Target, a bacterial CDP-paratose 2-epimerase: MQREEGDCRQALWVERDRARGGTYRLHSRILLPREREGVFEFFSDAHKLESITPDWLQFKVLTPRPIEMQEGCEIDYRLRLHGIPIRWRSRISVWEPCERFVDEQVRGPYRLWRHEHRFEERPEGTLVTDDVSYSVPGGALMHRLFVGRDVRAIFEYRQRRLLEEFSGQGSHGERPSGSSAACAGAADG

Starting minibinder, 67 residues: SLPGETDEERARRRGQEILDSPEFQALLRKEADPGDDPEEVLRLAYEYLVALYYLADPEDDERRRRQ

The predicted pose of the binder on its target:
Amino acid sequence: MQREEGDCRQALWVERDRARGGTYRLHSRILLPREREGVFEFFSDAHKLESITPDWLQFKVLTPRPIEMQEGCEIDYRLRLHGIPIRWRSRISVWEPCERFVDEQVRGPYRLWRHEHRFEERPEGTLVTDDVSYSVPGGALMHRLFVGRDVRAIFEYRQRRLLEEFSGQGSHGERPSGSSAACAGAADG
Amino acid sequence: SLPGETDEERARRRGQEILDSPEFQALLRKEADPGDDPEEVLRLAYEYLVALYYLADPEDDERRRRQ
Repeated sequence: MQREEGDCRQALWVERDRARGGTYRLHSRILLPREREGVFEFFSDAHKLESITPDWLQFKVLTPRPIEMQEGCEIDYRLRLHGIPIRWRSRISVWEPCERFVDEQVRGPYRLWRHEHRFEERPEGTLVTDDVSYSVPGGALMHRLFVGRDVRAIFEYRQRRLLEEFSGQGSHGERPSGSSAACAGAADG
Repeated sequence: SLPGETDEERARRRGQEILDSPEFQALLRKEADPGDDPEEVLRLAYEYLVALYYLADPEDDERRRRQ
């Protein structure tokens, strides 16, 4: 298990939940060199998830724009696991603009999926923290064979794409960070 | 989908088809450890695949099979 004592800019690890058999927790931390309002605004557009999800999932947000991201909002997705096209529905159970939000599986491949996002100001930018609690059919065996590897790979890709999105300097990346609408309870990404 | 087939019946049928496929069996052999109980691996993999197929989009699944 990696702790933050050696690398406070980027970390990713998965651990078994000692209190609940068959449940796992994924922890991701990444420091993005951008203001918290702009980072949160990115995540407040659910369709932006497509740009930070690996191609092999064939991930697509089915709920049409505009999506009013707020507590109670439900979002439908499509993805592919092991060649199987699956519909997934999530619900925003917590929405605290610019600070934190939680999405939970309503219908999908997990027995449990609860994903907490946190956004903390740092002198160098924004520390984005993901805390995912999940469990799967088939428990520890299916986690070892398939699910743990896949979940880790998804978040490794997510971290890489976020660094590319927020560390680049390009003509298309010159917009100033927006703050007010996203931080006032706008949509979640 | 077969005529009159429920979602549960379809999930069981398709889950078994994937489980029995050469590709999935090769994946199980690659990922399973020598100490794993082969019967439990198959049973749990079947249950996992059935759960996935219960969630599948039948129209997309049918199109894929024909290709």

The site on the target combines a hydrophobic helical patch (Leu141, Met142, Leu145, Phe146, Val147), edged by Arg144 and Arg149, with a strand-and-loop surface spanning Arg80 to Arg87 and Arg107 to Pro109. Binder helix 2 lies against the helical patch, helix 3 reaches across both surfaces, and the following loop and helix 4 meet the strands. All structures and binding outcomes here are computational estimates, and none has been measured.

Each design makes one or more swaps in the parent sequence, meaning the best binder up to that point.

The first design, p.Ala45Leu in helix 3, is a poorer predicted binder than the parent sequence. Binder Ala45 rests its methyl group on target Met142. The leucine variant cannot be placed reliably on the target, so crowding by the larger side chain is only an inference.

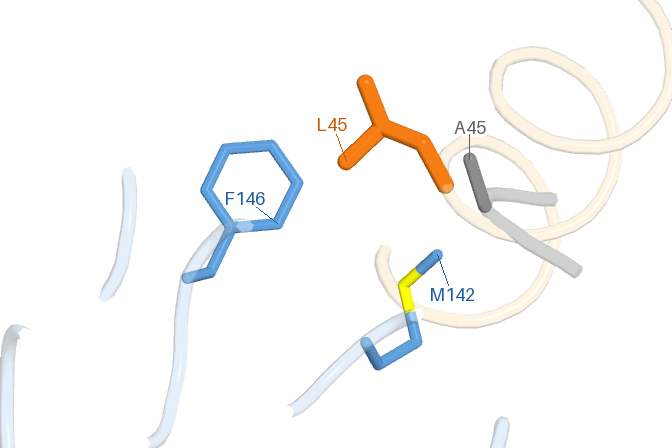
The p.Ala45Leu swap beside target Met142 and Phe146, with the old side chain in gray, the new one in orange and target residues in blue. In every panel, a dashed line is a polar contact in that particular model; the text counts only contacts that most of the models share.

With p.Leu28Ile in helix 2, predicted binding is about the same, and the swap is not kept. Binder Leu28 packs against target Phe146, whereas isoleucine, which branches closer to the backbone, only grazes it. Binder Phe24, Leu27 and Tyr48 also meet this ring in the parent sequence, which may make one looser contact tolerable.

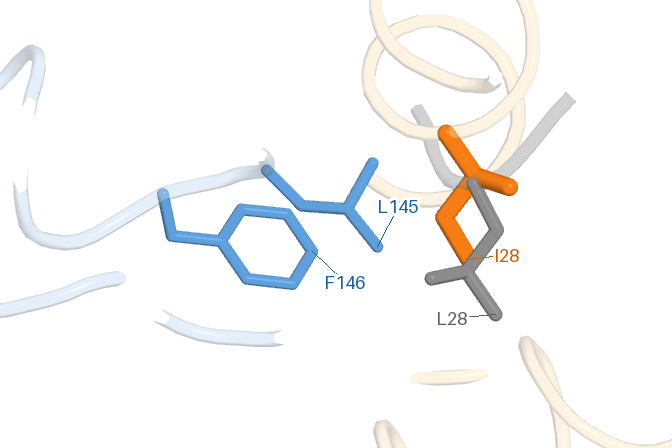
The p.Leu28Ile swap with target Leu145 and Phe146.

In helix 4, p.Asp60Gln is computed to be neutral, so the parent sequence stands. Both side chains lie against target Pro85, suggesting that this contact does not depend on a negative charge.

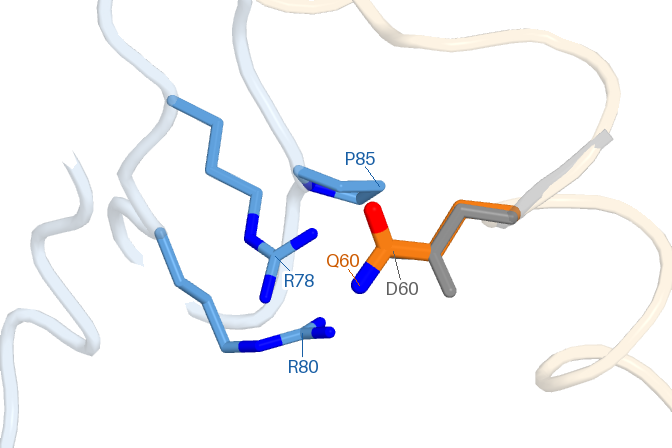
The p.Asp60Gln swap near target Arg78, Arg80 and Pro85.

The helix 3 swap p.Tyr53Ile leaves predicted binding roughly unchanged and is not carried forward. Binder Tyr53 packs against target Ile84. Isoleucine could offer a similar hydrophobic contact, but the variant's placement is too uncertain to show that it does.

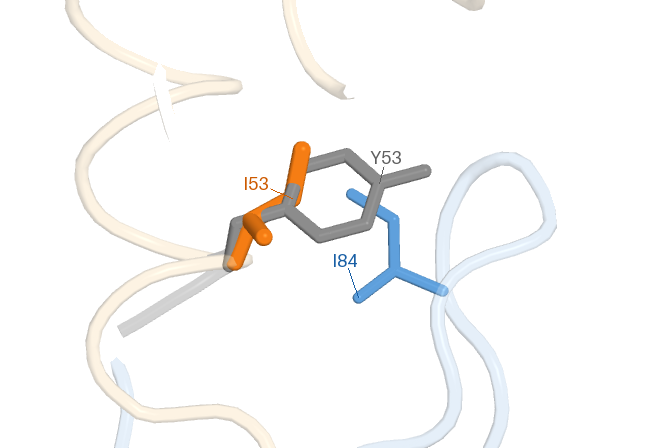
The p.Tyr53Ile swap beside target Ile84.

Combining p.Ala51Leu, p.Leu52Tyr and p.Tyr53Glu in helix 3 is computed to be unfavorable. In the parent sequence, Ala51 brushes target Pro137, Leu52 nestles among target Leu81, Ile84 and Ile86, and Tyr53 covers target Ile84. The variant has no dependable bound model. Extra bulk at 51 and 52 or a charge beside the hydrophobic strand surface could each be costly, and the design does not separate them.

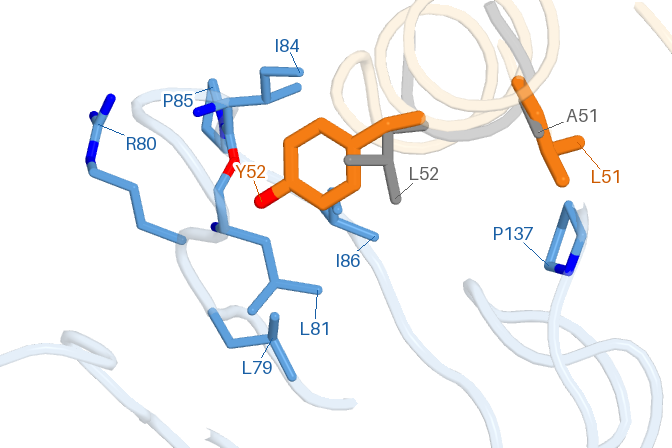
The p.Leu52Tyr and p.Ala51Leu swaps, overlaid on the parent pose, with target Leu81, Ile84, Ile86 and Pro137.

A design carrying p.Tyr48Arg and p.Leu55Glu in helix 3, plus p.Ala56Ile in the next loop, is predicted to bind more weakly. Binder Tyr48 hydrogen-bonds to target His82 and packs against it and target Met142, Phe146 and Val147. Binder Leu55 lies on target Ile86 and Arg107 to Pro109, while binder Ala56 skims target Ile84 to Ile86. The new contacts cannot be assigned with confidence. Placing charges at packed positions is a plausible cause, though no single swap can be blamed.

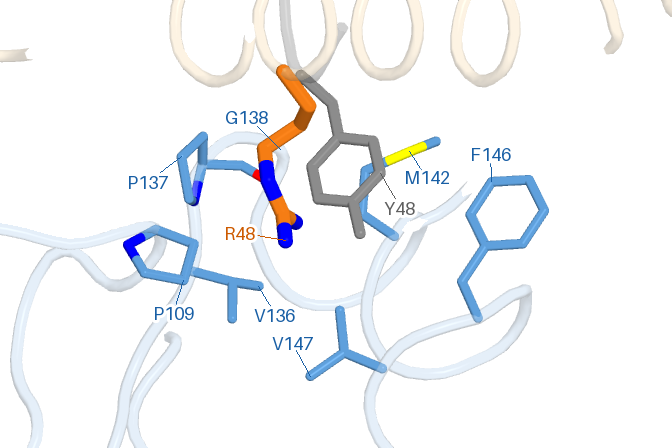
The p.Tyr48Arg swap, overlaid on the parent pose, with target Pro109, Met142, Phe146 and Val147.

The helix 2 swap p.Glu31Arg gives a better predicted binder, which becomes the parent sequence. Binder Glu31 packs against target Leu145 and forms a salt bridge with target Arg149. Arginine gives up that bridge, but hydrogen-bonds to the Leu145 backbone and packs against both residues. Binder Leu44 also gains contact with target Met142. These gains appear to outweigh the cost of bringing positive charges close together.

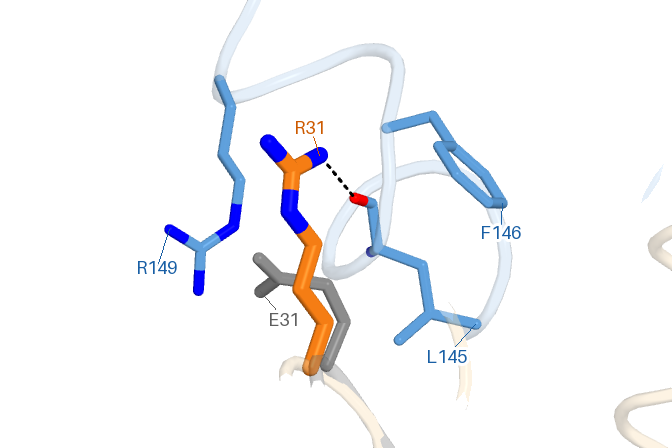
The p.Glu31Arg swap with target Leu145, Phe146 and Arg149.

Adding p.Leu44Ala in helix 3 is computed to be favorable, and the swap is kept. Alanine retains leucine's contacts with target Gly138, Leu141 and Met142. Elsewhere, packing is gained between binder Arg31 and target Phe146, binder Ala45 and target Met142, and binder Ala51 and target Pro137. The smaller side chain probably lets the helix settle closer to the target.

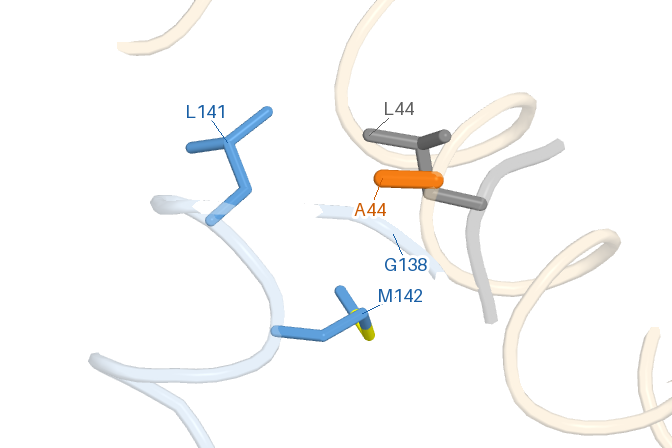
The p.Leu44Ala swap against target Gly138, Leu141 and Met142.

With p.Leu55Ala at the end of helix 3, the design is predicted to bind more tightly and takes over as the parent sequence. Alanine keeps the backbone hydrogen bond to target Arg87 and the packing against target Gly108 and Pro109, but loses leucine's contacts with target Ile86 and Arg107. The contacts alone do not explain the gain, although a small residue may fit more easily where the backbones meet.

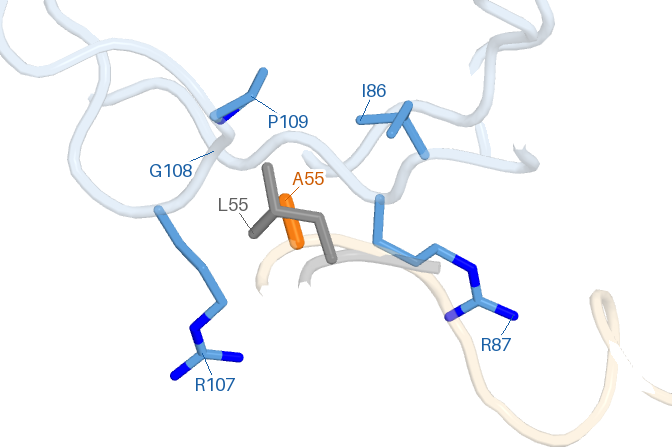
The p.Leu55Ala swap with target Ile86, Arg87 and Arg107 to Pro109.

Together, p.Phe24Tyr in helix 2 and p.Ala45Phe and p.Glu47Tyr in helix 3 make a far poorer predicted binder. In the parent sequence, Phe24 meets target Phe146, Ala45 meets target Met142, and Glu47 lightly touches target Arg111, Pro137 and Gly138. No trustworthy pose emerges for the variant. Crowding at 45 would agree with the leucine result, but the other swaps may contribute.

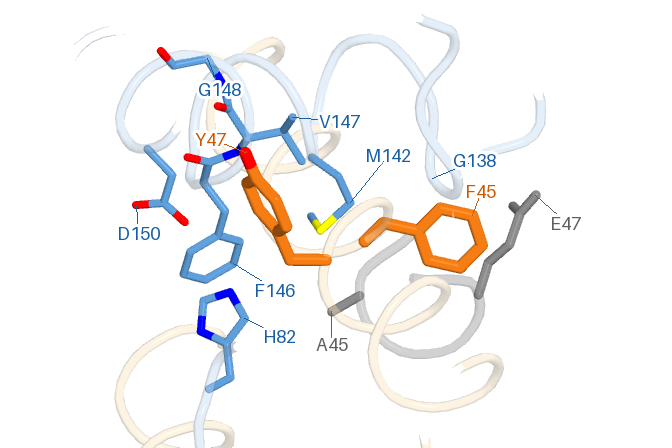
The p.Glu47Tyr and p.Ala45Phe swaps, overlaid on the parent pose, with target His82, Gly138, Met142 and Phe146.

In the loop after helix 2, p.Ala32Met makes no appreciable difference to predicted binding and is not retained. Methionine, like alanine, makes only glancing contact with target Leu145, so its extra hydrophobic length seems to go unused.

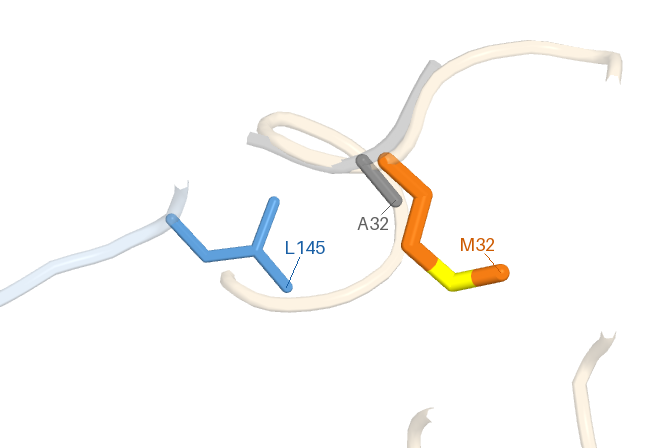
The p.Ala32Met swap near target Leu145.

The combination of p.Arg31Leu, p.Val41Trp and p.Asp60Glu, in helices 2, 3 and 4 respectively, is computed to be strongly unfavorable. Leucine cannot supply the side-chain hydrogen bond from binder Arg31 to the target Leu145 backbone, and tryptophan is much bulkier than the valine resting on target Leu141. Glutamate lengthens the acidic side chain next to target Pro85. With the bound arrangement unresolved, the lost bond and added bulk remain possible causes only.

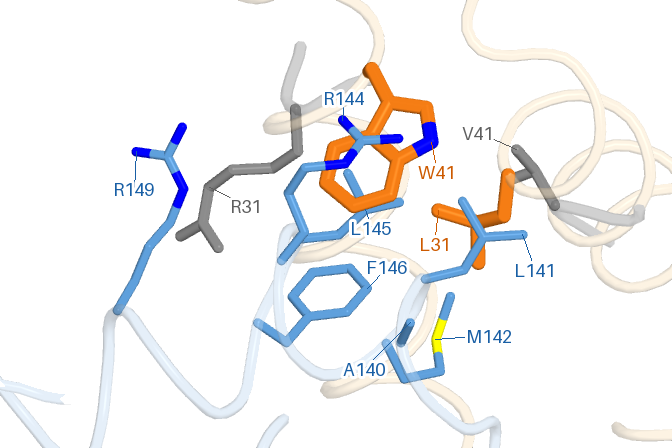
The p.Arg31Leu and p.Val41Trp swaps, overlaid on the parent pose, with target Leu141, Leu145, Phe146 and Arg149.

The design with p.Tyr48Glu alone is predicted to bind far more weakly. Binder Tyr48 links the two surfaces of the site, hydrogen-bonding to target His82 while packing against target Met142, Phe146 and Val147. The variant cannot be positioned confidently, but glutamate would presumably forfeit the ring's packing and put a charge in largely nonpolar surroundings.

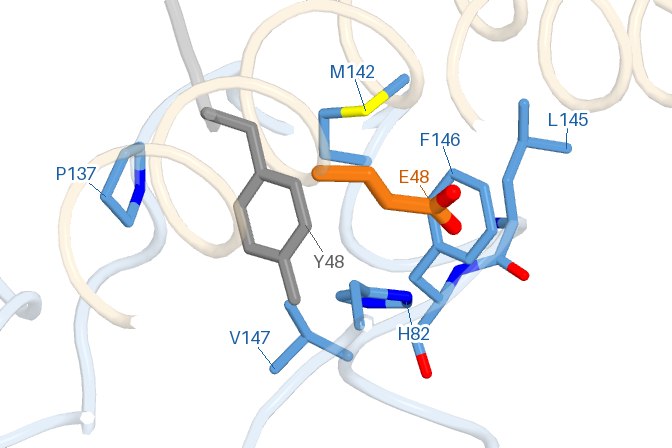
The p.Tyr48Glu swap, overlaid on the parent pose, with target His82, Met142, Phe146 and Val147.

Making p.Leu27Val in helix 2 along with p.Asp60Glu and p.Arg64Leu in helix 4 yields a better predicted binder, and all three swaps enter the parent sequence. Binder Val27 still meets target Phe146, and binder Glu60 still meets target Pro85. Binder Arg64 lies against the like-charged target Arg80, whereas leucine keeps that packing without the charge and also reaches Pro85. Relief of repulsion is a reasonable explanation, but the swap at 64 is not tested alone.

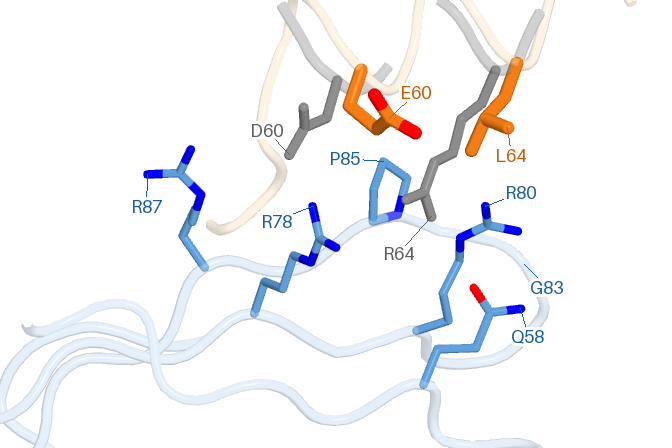
The p.Arg64Leu and p.Asp60Glu swaps with target Arg78, Arg80, Pro85 and Arg87.

The design with p.Phe24Trp, p.Ala45Gly and p.Tyr53Arg, across helices 2 and 3, is predicted to bind much more weakly. Binder Trp24 maintains contact with target Phe146, as does binder Arg53 with target Ile84, but Gly45 scarcely reaches target Met142. Glycine removes a packing methyl group and tends to destabilize helices. The larger ring at 24 and the charge at 53 may also fit poorly despite staying in contact.

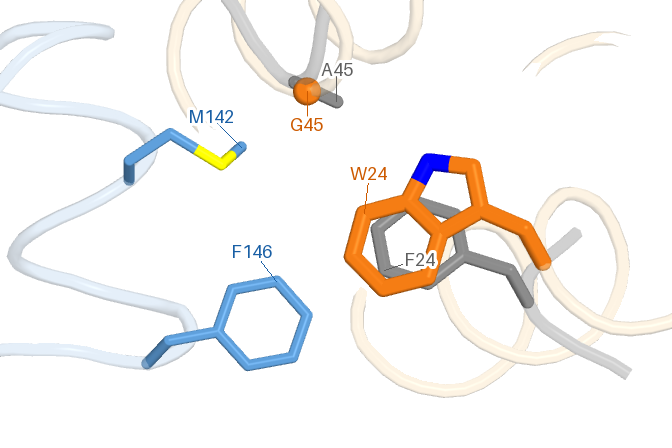
The p.Phe24Trp and p.Ala45Gly swaps with target Met142 and Phe146.

On its own, p.Ala45Trp is computed to be highly unfavorable. Tryptophan keeps alanine's contact with target Met142 and extends to target Phe146, but binder Arg31 loses its packing against target Leu145. The large ring may disturb the neighboring fit, in line with the poorer predictions for designs with leucine or phenylalanine here.

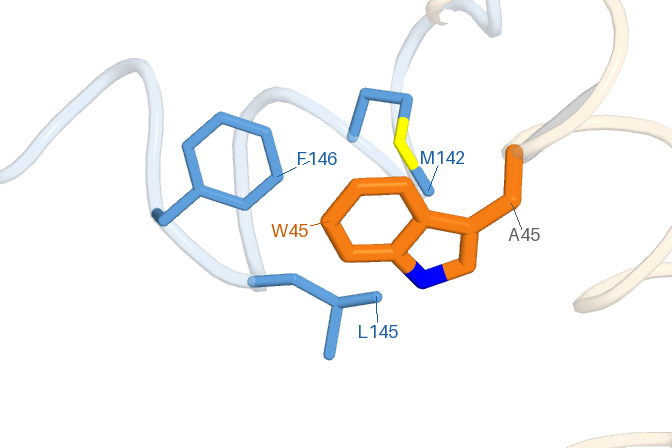
The p.Ala45Trp swap with target Met142, Leu145 and Phe146.

The best design overall carries p.Leu27Val, p.Glu31Arg, p.Leu44Ala, p.Leu55Ala, p.Asp60Glu and p.Arg64Leu. It is a far better predicted binder than the start, and its interface is modelled with confidence.

Final sequence: SLPGETDEERARRRGQEILDSPEFQAVLRKRADPGDDPEEVLRAAYEYLVALYYAADPEEDERLRRQ

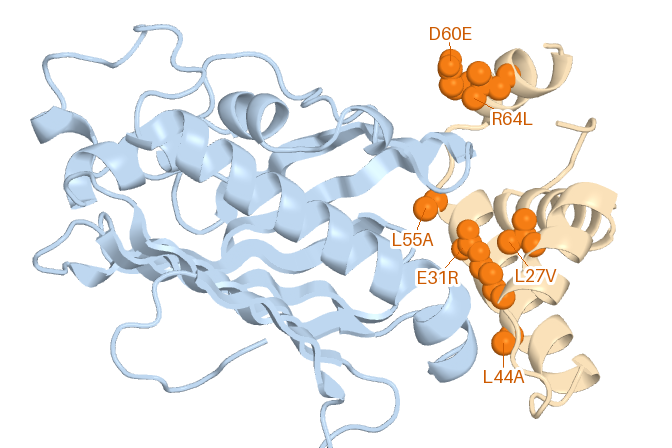
The whole final complex, with the target in pale blue, the binder in pale orange and side chains that differ from the start as orange spheres.

Against this target, the predictions favor a helix 3 that mixes large anchors with small residues. Binder Tyr48 spans target His82 and the hydrophobic helical patch, while binder Leu52 fits among target Leu81, Ile84, Ile86 and Pro109. Alanine is favored at binder positions 44 and 45, facing target Met142, and at 55, where the backbone bonds to target Arg87.

On helix 2, the favored design surrounds target Phe146 with hydrophobic side chains at 24, 27 and 28, and uses arginine at 31 to reach the target Leu145 backbone. Acidic binder residues pair with target arginines: Asp33 and Asp36 with Arg144, Glu47 with Arg111, and Asp57 with Arg87. Leucine at binder position 64 appears to suit target Arg80 and Pro85, though the evidence comes from a combined design.

The clearest things to avoid, by these predictions, are bulk at binder position 45 and a charged replacement for Tyr48. Glycine at 45, larger residues at 41, 51 or 52, and leucine at 31 also warrant caution, but each is computed to be unfavorable only alongside other swaps.